# Reshaping a nanobody against a PhzF family protein

The target was a PhzF family phenazine biosynthesis protein from Betaproteobacteria.

Target sequence: MWIVAQLNDAASVLDLRPDFARLADLERRLGVTGLTVFGAREHGDDAAIEVRTFAPSCGVEEDPVCGSGNGSVAAFQWRRGLLPPGGTEYVAAQGRCVGRDGRVKISVDTNGTVSVGGSCVTSVEGSLTL

Starting nanobody, numbered sequentially along the chain: QVQLQESGGGLVMTGGSLRLSCAVSGRIENVILVAWFRQAPGKEREFVSGMMWIDGSSYSADSVKDRFTISRDKTKNTVYLQMNSLKPEDTAVYYCAALALRRDGNGRLFIFEEYWGQGTQVTVSS

Folding the sequences together gives this model.
């Protein structure tokens, strides 16, 4: 289970400086894997959103590229009606703050099935019915 | 800056039902999650059920997920915990908590703020 938070924009995402000790304590108390934040990039950029993933309770302060975190963002957007109903593909940028220039390809089909990085990632075994 | 007020606790028989309420007020625009915790005598406080504030998605601890349901009334900014098929081991003080996220004064850190209610006693007798 990921806490997903949408911020105003990509700059807001990149400006965050987490308190990892407090975040790890929160993750353990709430029984969640971690926190994924995202924000929109400028129109015309090579990626639609900027993503950062934090799981300090799992020993990963910031994950350079997190498939399950990006999957949770896609599911969040789908549940919120933020994606076209006919399905969509987009690119997420992740990892800049930890010295990586990651690009993650996300695909969401008409049933809300999310694929990450050109492979299908099932977030919940059995079904993810929206 | 966020205030939480629980109500609805009391004495109930095994197998009974109870509905707790948590009224959320103050600067609710920063709230990202509202959750219920409980603390039985001599035990550590444990997570019960939580709800993402913005979209209402919810999750519960495995021990209660088939008996307890979290919900909300958006018009009253109130979160509910419906507790069914109550057992003596559900006896505890139940706390409502809110998690808020804001940037610090210079805009460089995000700050988690935790707000807690006073708690409401639930006693399940056999």
């Amino acid at each position: 289970m990921w806490i997903v938070a949408q911020l105003n924009d990509a700059a807001s995402v990149l400006d965050l400086r987490p308190d990892f000790a407090r975040l790890a304590d929160l993750e353990r108390r709430l029984g969640v894997t971690g926190l994924t934040v995202f924000g929109a990039r400028e129109h015309g950029d090579d990626a639609a959103i900027e993503v950062r993933t934090f799981a300090p309770s799992c020993g990963v302060e910031e994950d350079p590229v997190c498939g399950s975190g990006n999957g949770s963002v896609a599911a969040f957007q789908w549940r919120r009606g933020l994606l076209p109903p006919g399905g969509t593909e987009y690119v997420a940028a992740q990892g800049r703050c930890v010295g990586r220039d990651g690009r993650v390809k996300i695909s969401v089909d008409t049933n809300g099935t999310v694929s990450v990085g050109g492979s299908c990632v099932t977030s919940v075994e059995g079904s993810l019915t929206l | 800056q966020v205030q939480l007020q629980e109500s609805g606790g009391g004495l109930v028989m095994t197998g009974g039902s109870l509905r707790l309420s948590c009224a959320v007020s103050g600067r609710i625009e920063n709230v990202i999650l509202v959750a219920w915790f409980r603390q039985a005598p001599g035990k550590e406080r444990e997570f019960v059920s939580g709800m993402m504030w913005i979209d209402g998605s919810s999750y519960s601890a495995d021990s209660v997920k088939d008996r307890f349901t979290i919900s909300r009334d958006k018009t009253k900014n109130t979160v509910y915990l419906q507790m069914n098929s109550l057992k003596p081991e559900d006896t505890a003080v139940y706390y409502c908590a809110a998690l808020a996220l804001r940037r610090d004064g210079n805009g460089r850190l995000f700050i988690f703020e935790e707000y807690w209610g006073q708690g409401t006693q639930v006693t399940v007798s056999s």

Every structure and every verdict on binding here came from prediction, not measurement.

## CDR3 and CDR2 against the target's helices

Trial 1 made the swap L99->D in the binder's CDR3, and it was computed to be unfavorable. L99 had rested against L26, on a helix of the target, whereas the aspartate variant could not be placed with confidence. A short, charged side chain is probably a poor partner for leucine, which offers nothing to replace the water a carboxylate must shed. The starting design remained the running best.

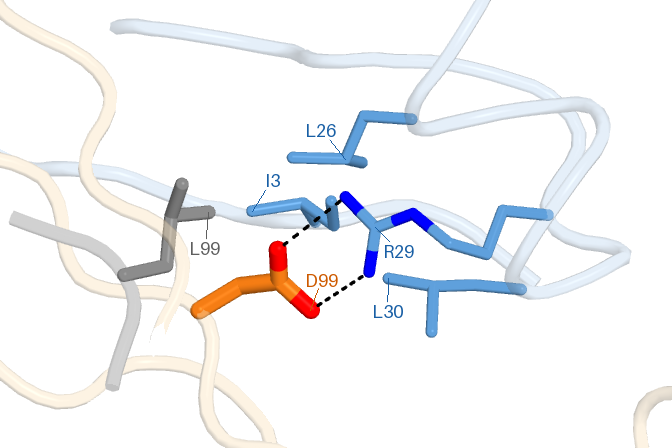
The binder's L99->D, with the old side chain in gray, the new one in orange, and target I3, L26, R29 and L30 in blue. Dashes in these pictures mark polar contacts in a single prediction; some don't hold up in repeat predictions, and the text doesn't count them.

Trial 2 combined I54->P in CDR2 with G107->A and F110->I in CDR3, and the modelled interface improved. Proline lay against target F76 and R80, just as isoleucine had, and binder position 107 had no consistent contact before or after. The new I110 kept target L16 but lost the phenylalanine's contact with target L35.

These contacts do not explain the gain. Proline and alanine may have stiffened their loops, but no swap could be credited individually. All three were carried forward.

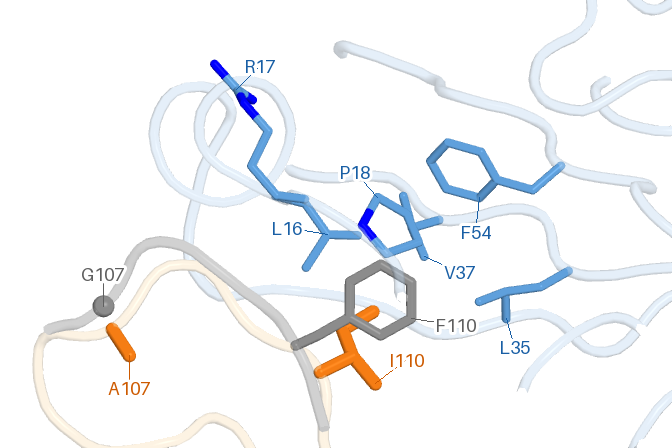
The swaps F110->I and G107->A, shown with target L16, R17, P18 and L35.

## Around the target's L26 and L30

Trial 3 brought together L33->T in CDR1 with R108->N and F112->L in CDR3. By the model, this variant was far less likely to bind. In the running best, binder L33 touched target L30, while binder R108 lay along target D15 and R17, sharing a main-chain hydrogen bond with the latter. Binder F112 sat among target L23, L26 and L35, its backbone hydrogen-bonded to target R22.

The variant had no reliable pose. Reduced hydrophobic packing may have contributed, but with several sites altered together the damage could not be assigned to any one. The swaps were dropped.

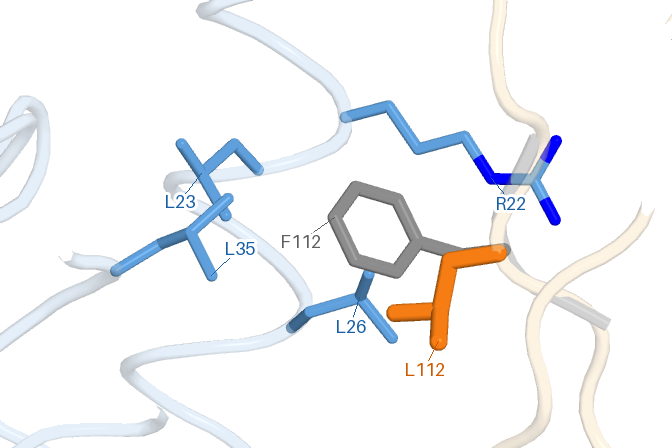
F112->L, with the variant laid onto the earlier design's pose beside target R22, L23, L26 and L35.

Trial 4 tried L33->W alone, and the modelled interface deteriorated. Tryptophan kept the contact with target L30 and also reached I3 and V32, but its neighbors changed partners. Binder M52 gained target V4 and lost M1, and binder L99 picked up target I3. Binder Y59 lost both its packing against target V32 and its hydrogen bond to the backbone of target L30. The bulky indole seems to have won its contacts at the expense of more useful ones nearby, and leucine stayed.

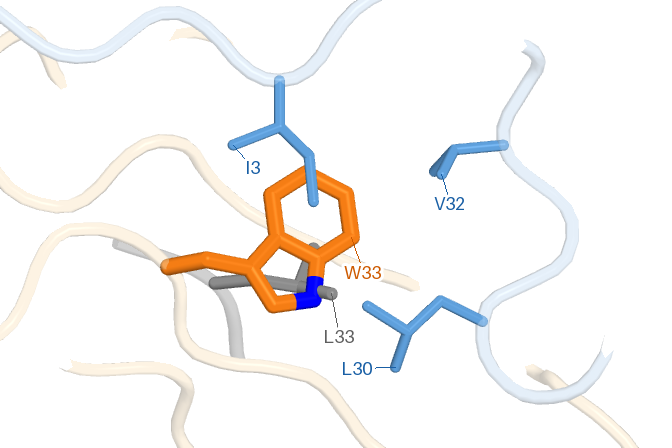
L33->W in CDR1, drawn with target I3, L30 and V32.

In trial 5, the CDR3 swap L99->K was computed to be strongly unfavorable. Where leucine had met target L26, lysine left the model without a convincing placement for the binder. Both charges had now fared badly here, which suggested that the trouble lay in bringing a polar group to a hydrophobic surface, whatever its sign. The running best was unchanged.

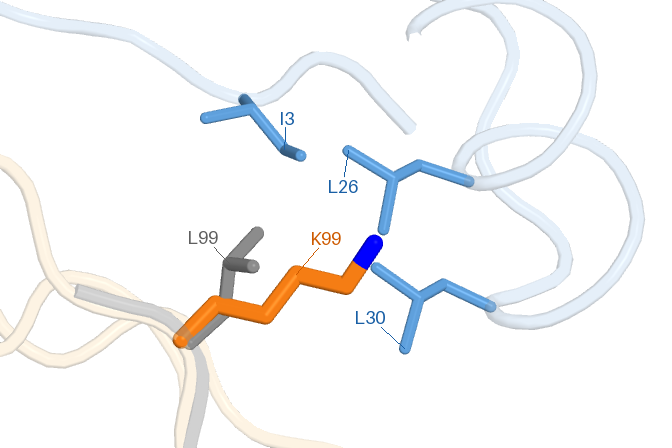
L99->K, superimposed on the earlier design's pose, with target I3, L26 and L30.

## CDR2 beside R79, and the CDR3 contacts

Trial 6 joined D55->S in CDR2 to R103->L and F112->A in CDR3, and the modelled interface deteriorated sharply. Binder D55 had lain against target R79, binder R103 had hydrogen-bonded to target S12, and the ring of binder F112 had covered target L23, L26 and L35. No trustworthy pose emerged afterward. The swaps removed a charge near an arginine, a hydrogen-bonding side chain and a broad nonpolar surface, and any of these losses could have mattered. None of the swaps was kept.

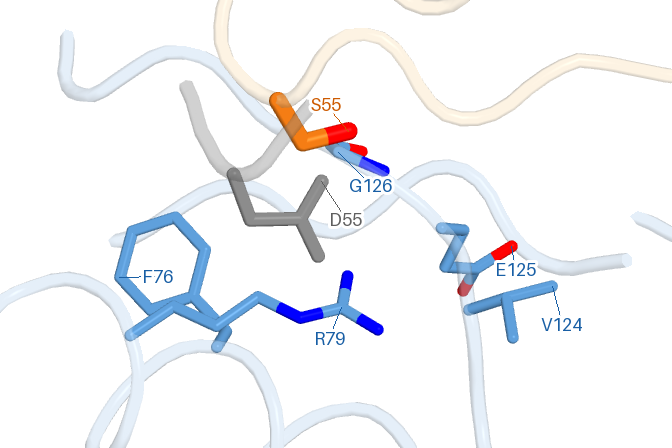
D55->S in CDR2, with target F76, R79 and the stretch from V124 to G126.

Trial 7 paired D55->H with S58->Q, both in CDR2, and the variant was about as likely to bind as the running best, by the model. Histidine stayed against target R79 and added F76, while glutamine only grazed target M1, as serine had. A negative charge at binder position 55 therefore looked dispensable in this setting, perhaps because ring packing compensated. The pair was not adopted.

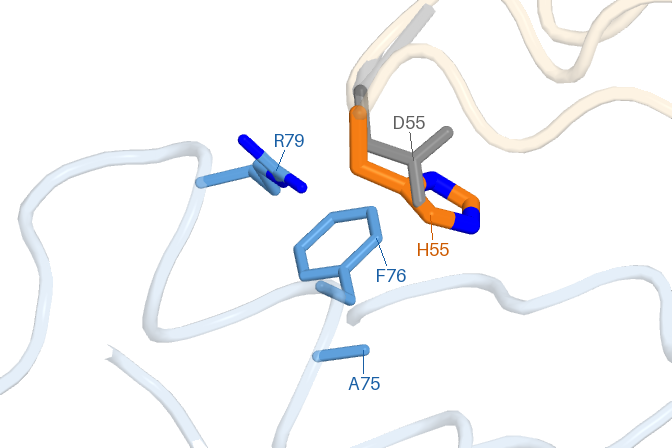
D55->H, shown beside target A75, F76 and R79.

Trial 8 returned to CDR3 with L99->S, which made the design far less likely to bind, by the model. Once again, replacing the leucine that met target L26 left the docking uncertain. Serine is small and neutral, so charge alone could not account for the results at this position. The simplest reading of aspartate, lysine and serine together was that leucine's nonpolar bulk mattered, and it was retained.

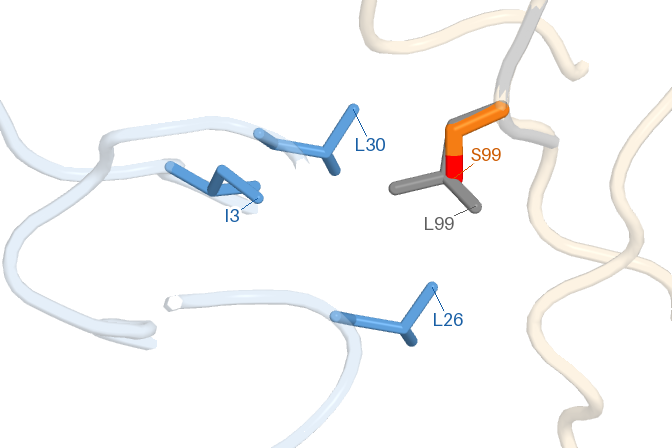
L99->S, overlaid on the earlier design's pose, with target I3, L26 and L30.

Trial 9 made the CDR2 swap S57->T, and it was computed to be favorable. Serine had only brushed target M1 and R79, whereas threonine packed against M1 and formed a hydrogen bond with R79. Threonine keeps the hydroxyl and adds a methyl group, which plausibly suited a site between a nonpolar methionine and a polar arginine. Its branching may also have helped orient the hydroxyl. T57 entered the running best.

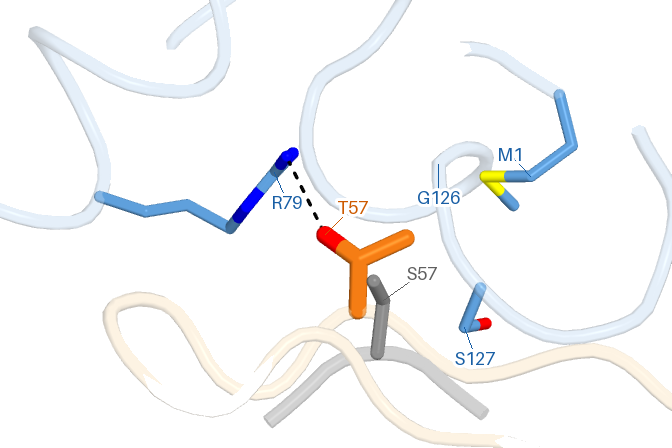
S57->T, drawn with target M1, R79, G126 and S127.

## CDR3 along the helix bearing R22 and R29

With F112->E in trial 10, the modelled interface held roughly level. Glutamate made no steady contact, giving up the packing against target L23, L26 and L35 and the backbone hydrogen bond to target R22. The binder also shifted: its R103 and L109 now met target L16, its A107 met target D15, and its I110 left target L16.

The new contacts along that target loop may have offset the loss. Well packed as it looked, the phenylalanine was not indispensable in the model, a reason for caution in blaming it for trials 3 and 6. The running best kept F112.

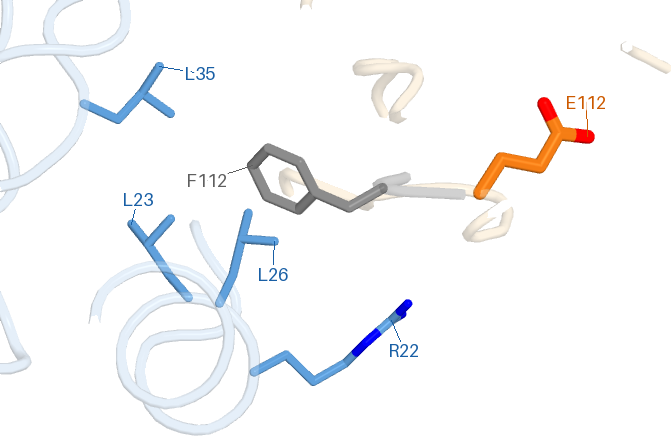
F112->E in CDR3, with target R22, L23, L26 and L35.

Trial 11 shortened a CDR3 side chain through E114->D, a swap computed to be highly unfavorable. Glutamate had formed salt bridges with target R22 and R29 while leaning on target L26. With aspartate, the model found no dependable pose. Since the charge was the same, the missing methylene probably cost the reach needed for the arginines, along with some packing against the leucine. E114 stayed.

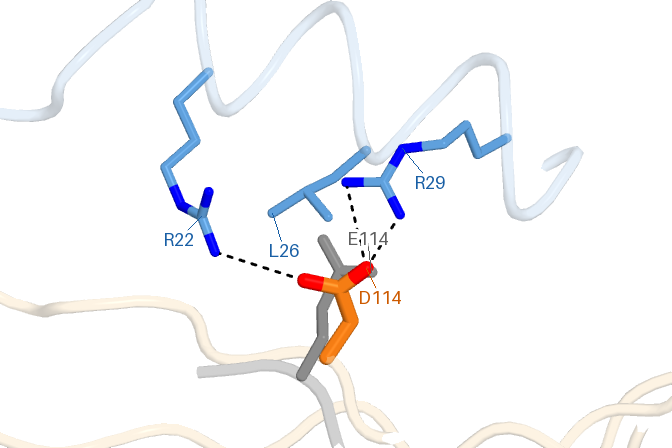
E114->D, shown with target R22, L26 and R29.

## CDR2 against F76 and R80

Trial 12 introduced P54->S, and the design became less likely to bind, by the model. Proline had rested on target F76 and R80, but serine lost F76 and scarcely reached R80. Lost packing was the likely cost, possibly compounded by a more flexible loop, and the swap was discarded.

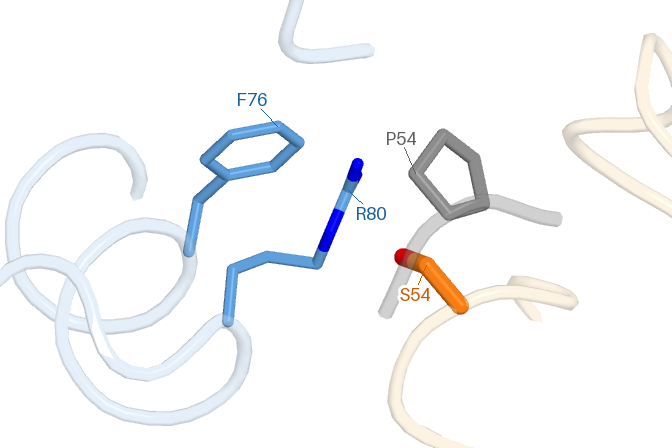
P54->S, drawn beside target F76 and R80.

Trial 13 combined P54->Q and S58->P in CDR2, and the modelled interface improved. Glutamine preserved the packing on target F76 and hydrogen-bonded to the backbone of Q6, in a target strand, while its own backbone bonded to target R80. Binder P58 made only glancing contact with target M1. Elsewhere, binder T57 lost its packing on target M1, and binder F112 lost its backbone bond to target R22. Binder E114 gained packing against R22 but came close to the like charge of target D25.

The link to the strand was an attractive explanation, although proline could also have helped by shaping the loop. Both swaps passed into the running best, their contributions unresolved.

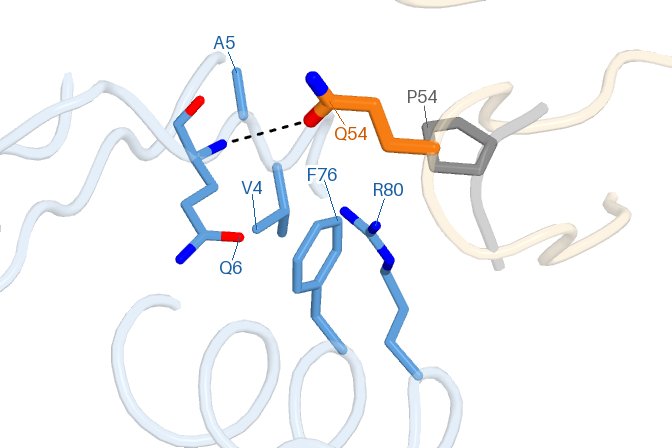
P54->Q, with target V4, A5, Q6, F76 and R80.

## CDR3 beside the loop from R17 to D19

In trial 14, I111->N and F112->V together made the design more likely to bind, by the model. Binder I111 had lacked a stable contact, and asparagine now lightly touched target R17, P18 and D19. Valine only skimmed target R22, L26 and L35, where phenylalanine had packed against these and L23.

The effects spread across the interface. Binder I32 gained packing on target A5, and binder Q54 on target A5 and Q6. Meanwhile, binder R108 lost its main-chain bond to target R17, and binder E114 lost its packing and salt bridge with target R22. A less bulky CDR3 may have let the other loops settle against the strand, or asparagine may have better suited the charged target loop. Both swaps were carried forward.

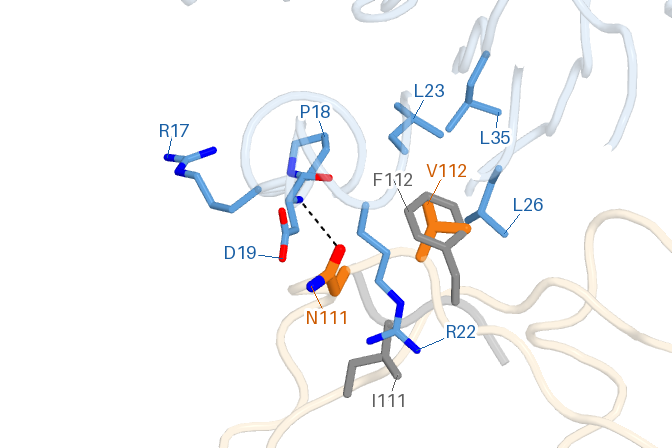
F112->V and I111->N, with target R17, P18, D19, R22, L23, L26 and L35.

## CDR2 between the Q6 strand and the F76 helix

Trial 15 tested Q54->Y, and the modelled interface deteriorated severely. Tyrosine packed against target F76 and R80 and hydrogen-bonded to R80, but it gave up glutamine's contacts with target A5 and Q6, including the bond to the Q6 backbone. The binder's neighboring D55 also lost its packing on target F76 and R80. Tyrosine's hold on the helix apparently could not repay leaving the strand and disturbing a neighbor, and Q54 remained.

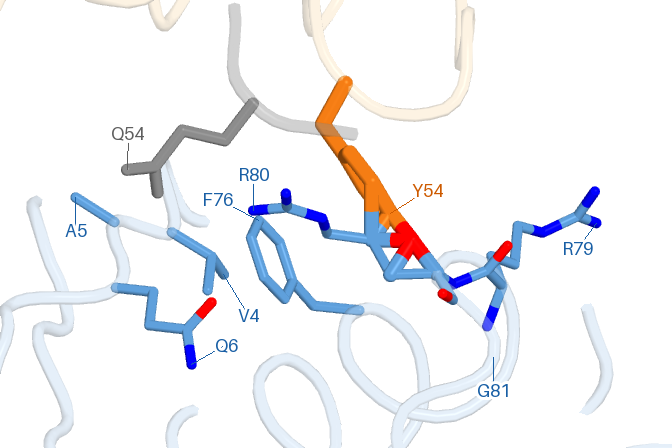
Q54->Y, shown among target A5, Q6, F76, R79 and R80.

Trial 16 lengthened the adjacent side chain with D55->E, which was computed to be about neutral. Both acids lay against target F76 and R80 and formed a salt bridge with target R79. In contrast to binder position 114, this site accepted either length, perhaps because the flexible arginine could adjust. The running best kept D55.

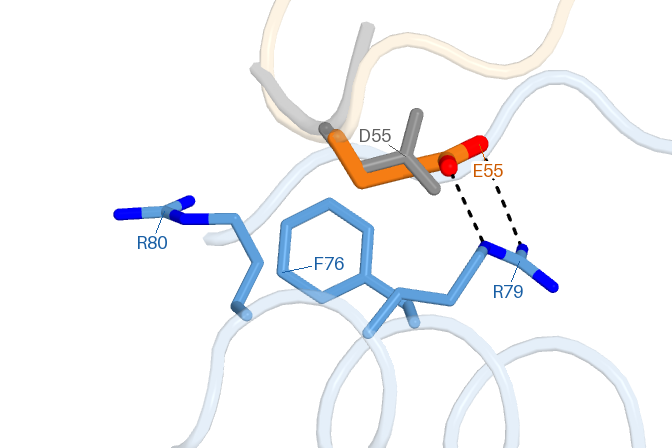
D55->E, drawn with target F76, R79 and R80.

Trial 17 made the swap Q54->E, leaving the design much less likely to bind, by the model. Glutamate kept target F76 and gained a salt bridge with target R80, yet lost the packing on target A5 and Q6 and the hydrogen bond to the Q6 backbone. The side chains are nearly the same shape, but glutamine's amide can donate a hydrogen bond to a backbone carbonyl and a carboxylate cannot. As with tyrosine, losing the strand seemed to outweigh a new interaction with R80. The swap was not kept.

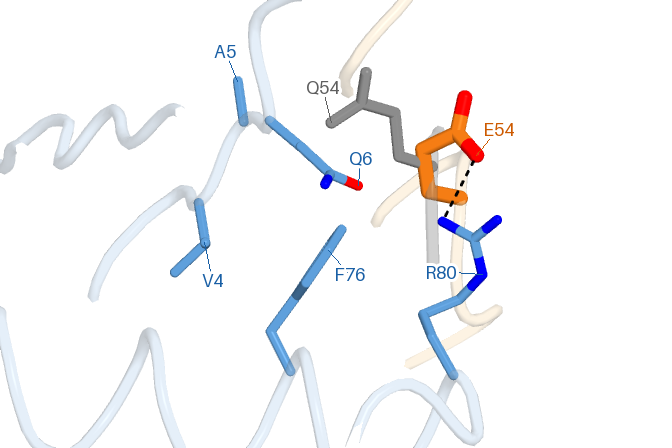
Q54->E, shown with target V4, A5, Q6, F76 and R80.

## The whole interface

The overall best was the design from trial 14, which differed from the start by I54->Q, S57->T, S58->P, G107->A, F110->I, I111->N and F112->V. By the model it was far more likely to bind than the starting nanobody, although its interface was predicted with only moderate confidence.

Final sequence: QVQLQESGGGLVMTGGSLRLSCAVSGRIENVILVAWFRQAPGKEREFVSGMMWQDGTPYSADSVKDRFTISRDKTKNTVYLQMNSLKPEDTAVYYCAALALRRDGNARLINVEEYWGQGTQVTVSS

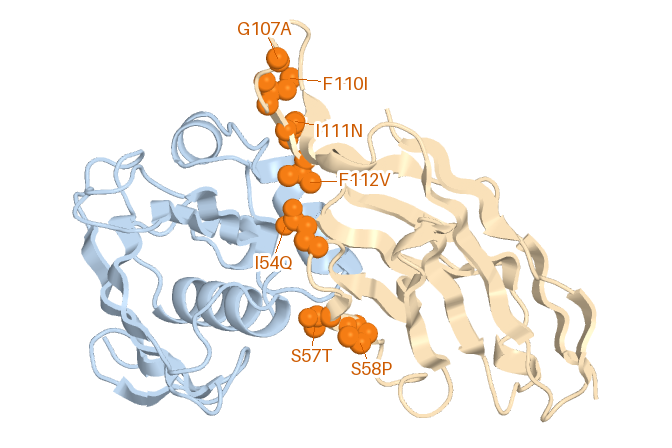
The whole final complex, with the target in pale blue, the binder in pale orange, and side chains that differ from the start as orange spheres.

The predictions favored a binder that covered the target's nonpolar surface with hydrophobic side chains. Binder L99 against target L26 was the clearest case, and leucine was preferred to tryptophan at binder position 33, beside target I3 and L30. The binder's I32, M52 and Y59, with framework F37 and F47, extended that cover across target M1, I3, A5, L30 and V32, though none of them was varied.

Around this patch, the predictions favored polar groups with particular reach and chemistry. On the binder, these were glutamine at 54 to link target F76 with the Q6 backbone, threonine at 57 to hydrogen-bond to target R79, and glutamate at 114 to lie on target L26 and pair with R29. Binder position 55 accepted either acid, and 112 did not require an aromatic ring. What the predictions argued against in the binder was a charged or small polar residue at 99, tryptophan's bulk at 33, a shorter acid at 114, and a residue at 54 that either failed to reach target F76 or traded the target's strand for its R80.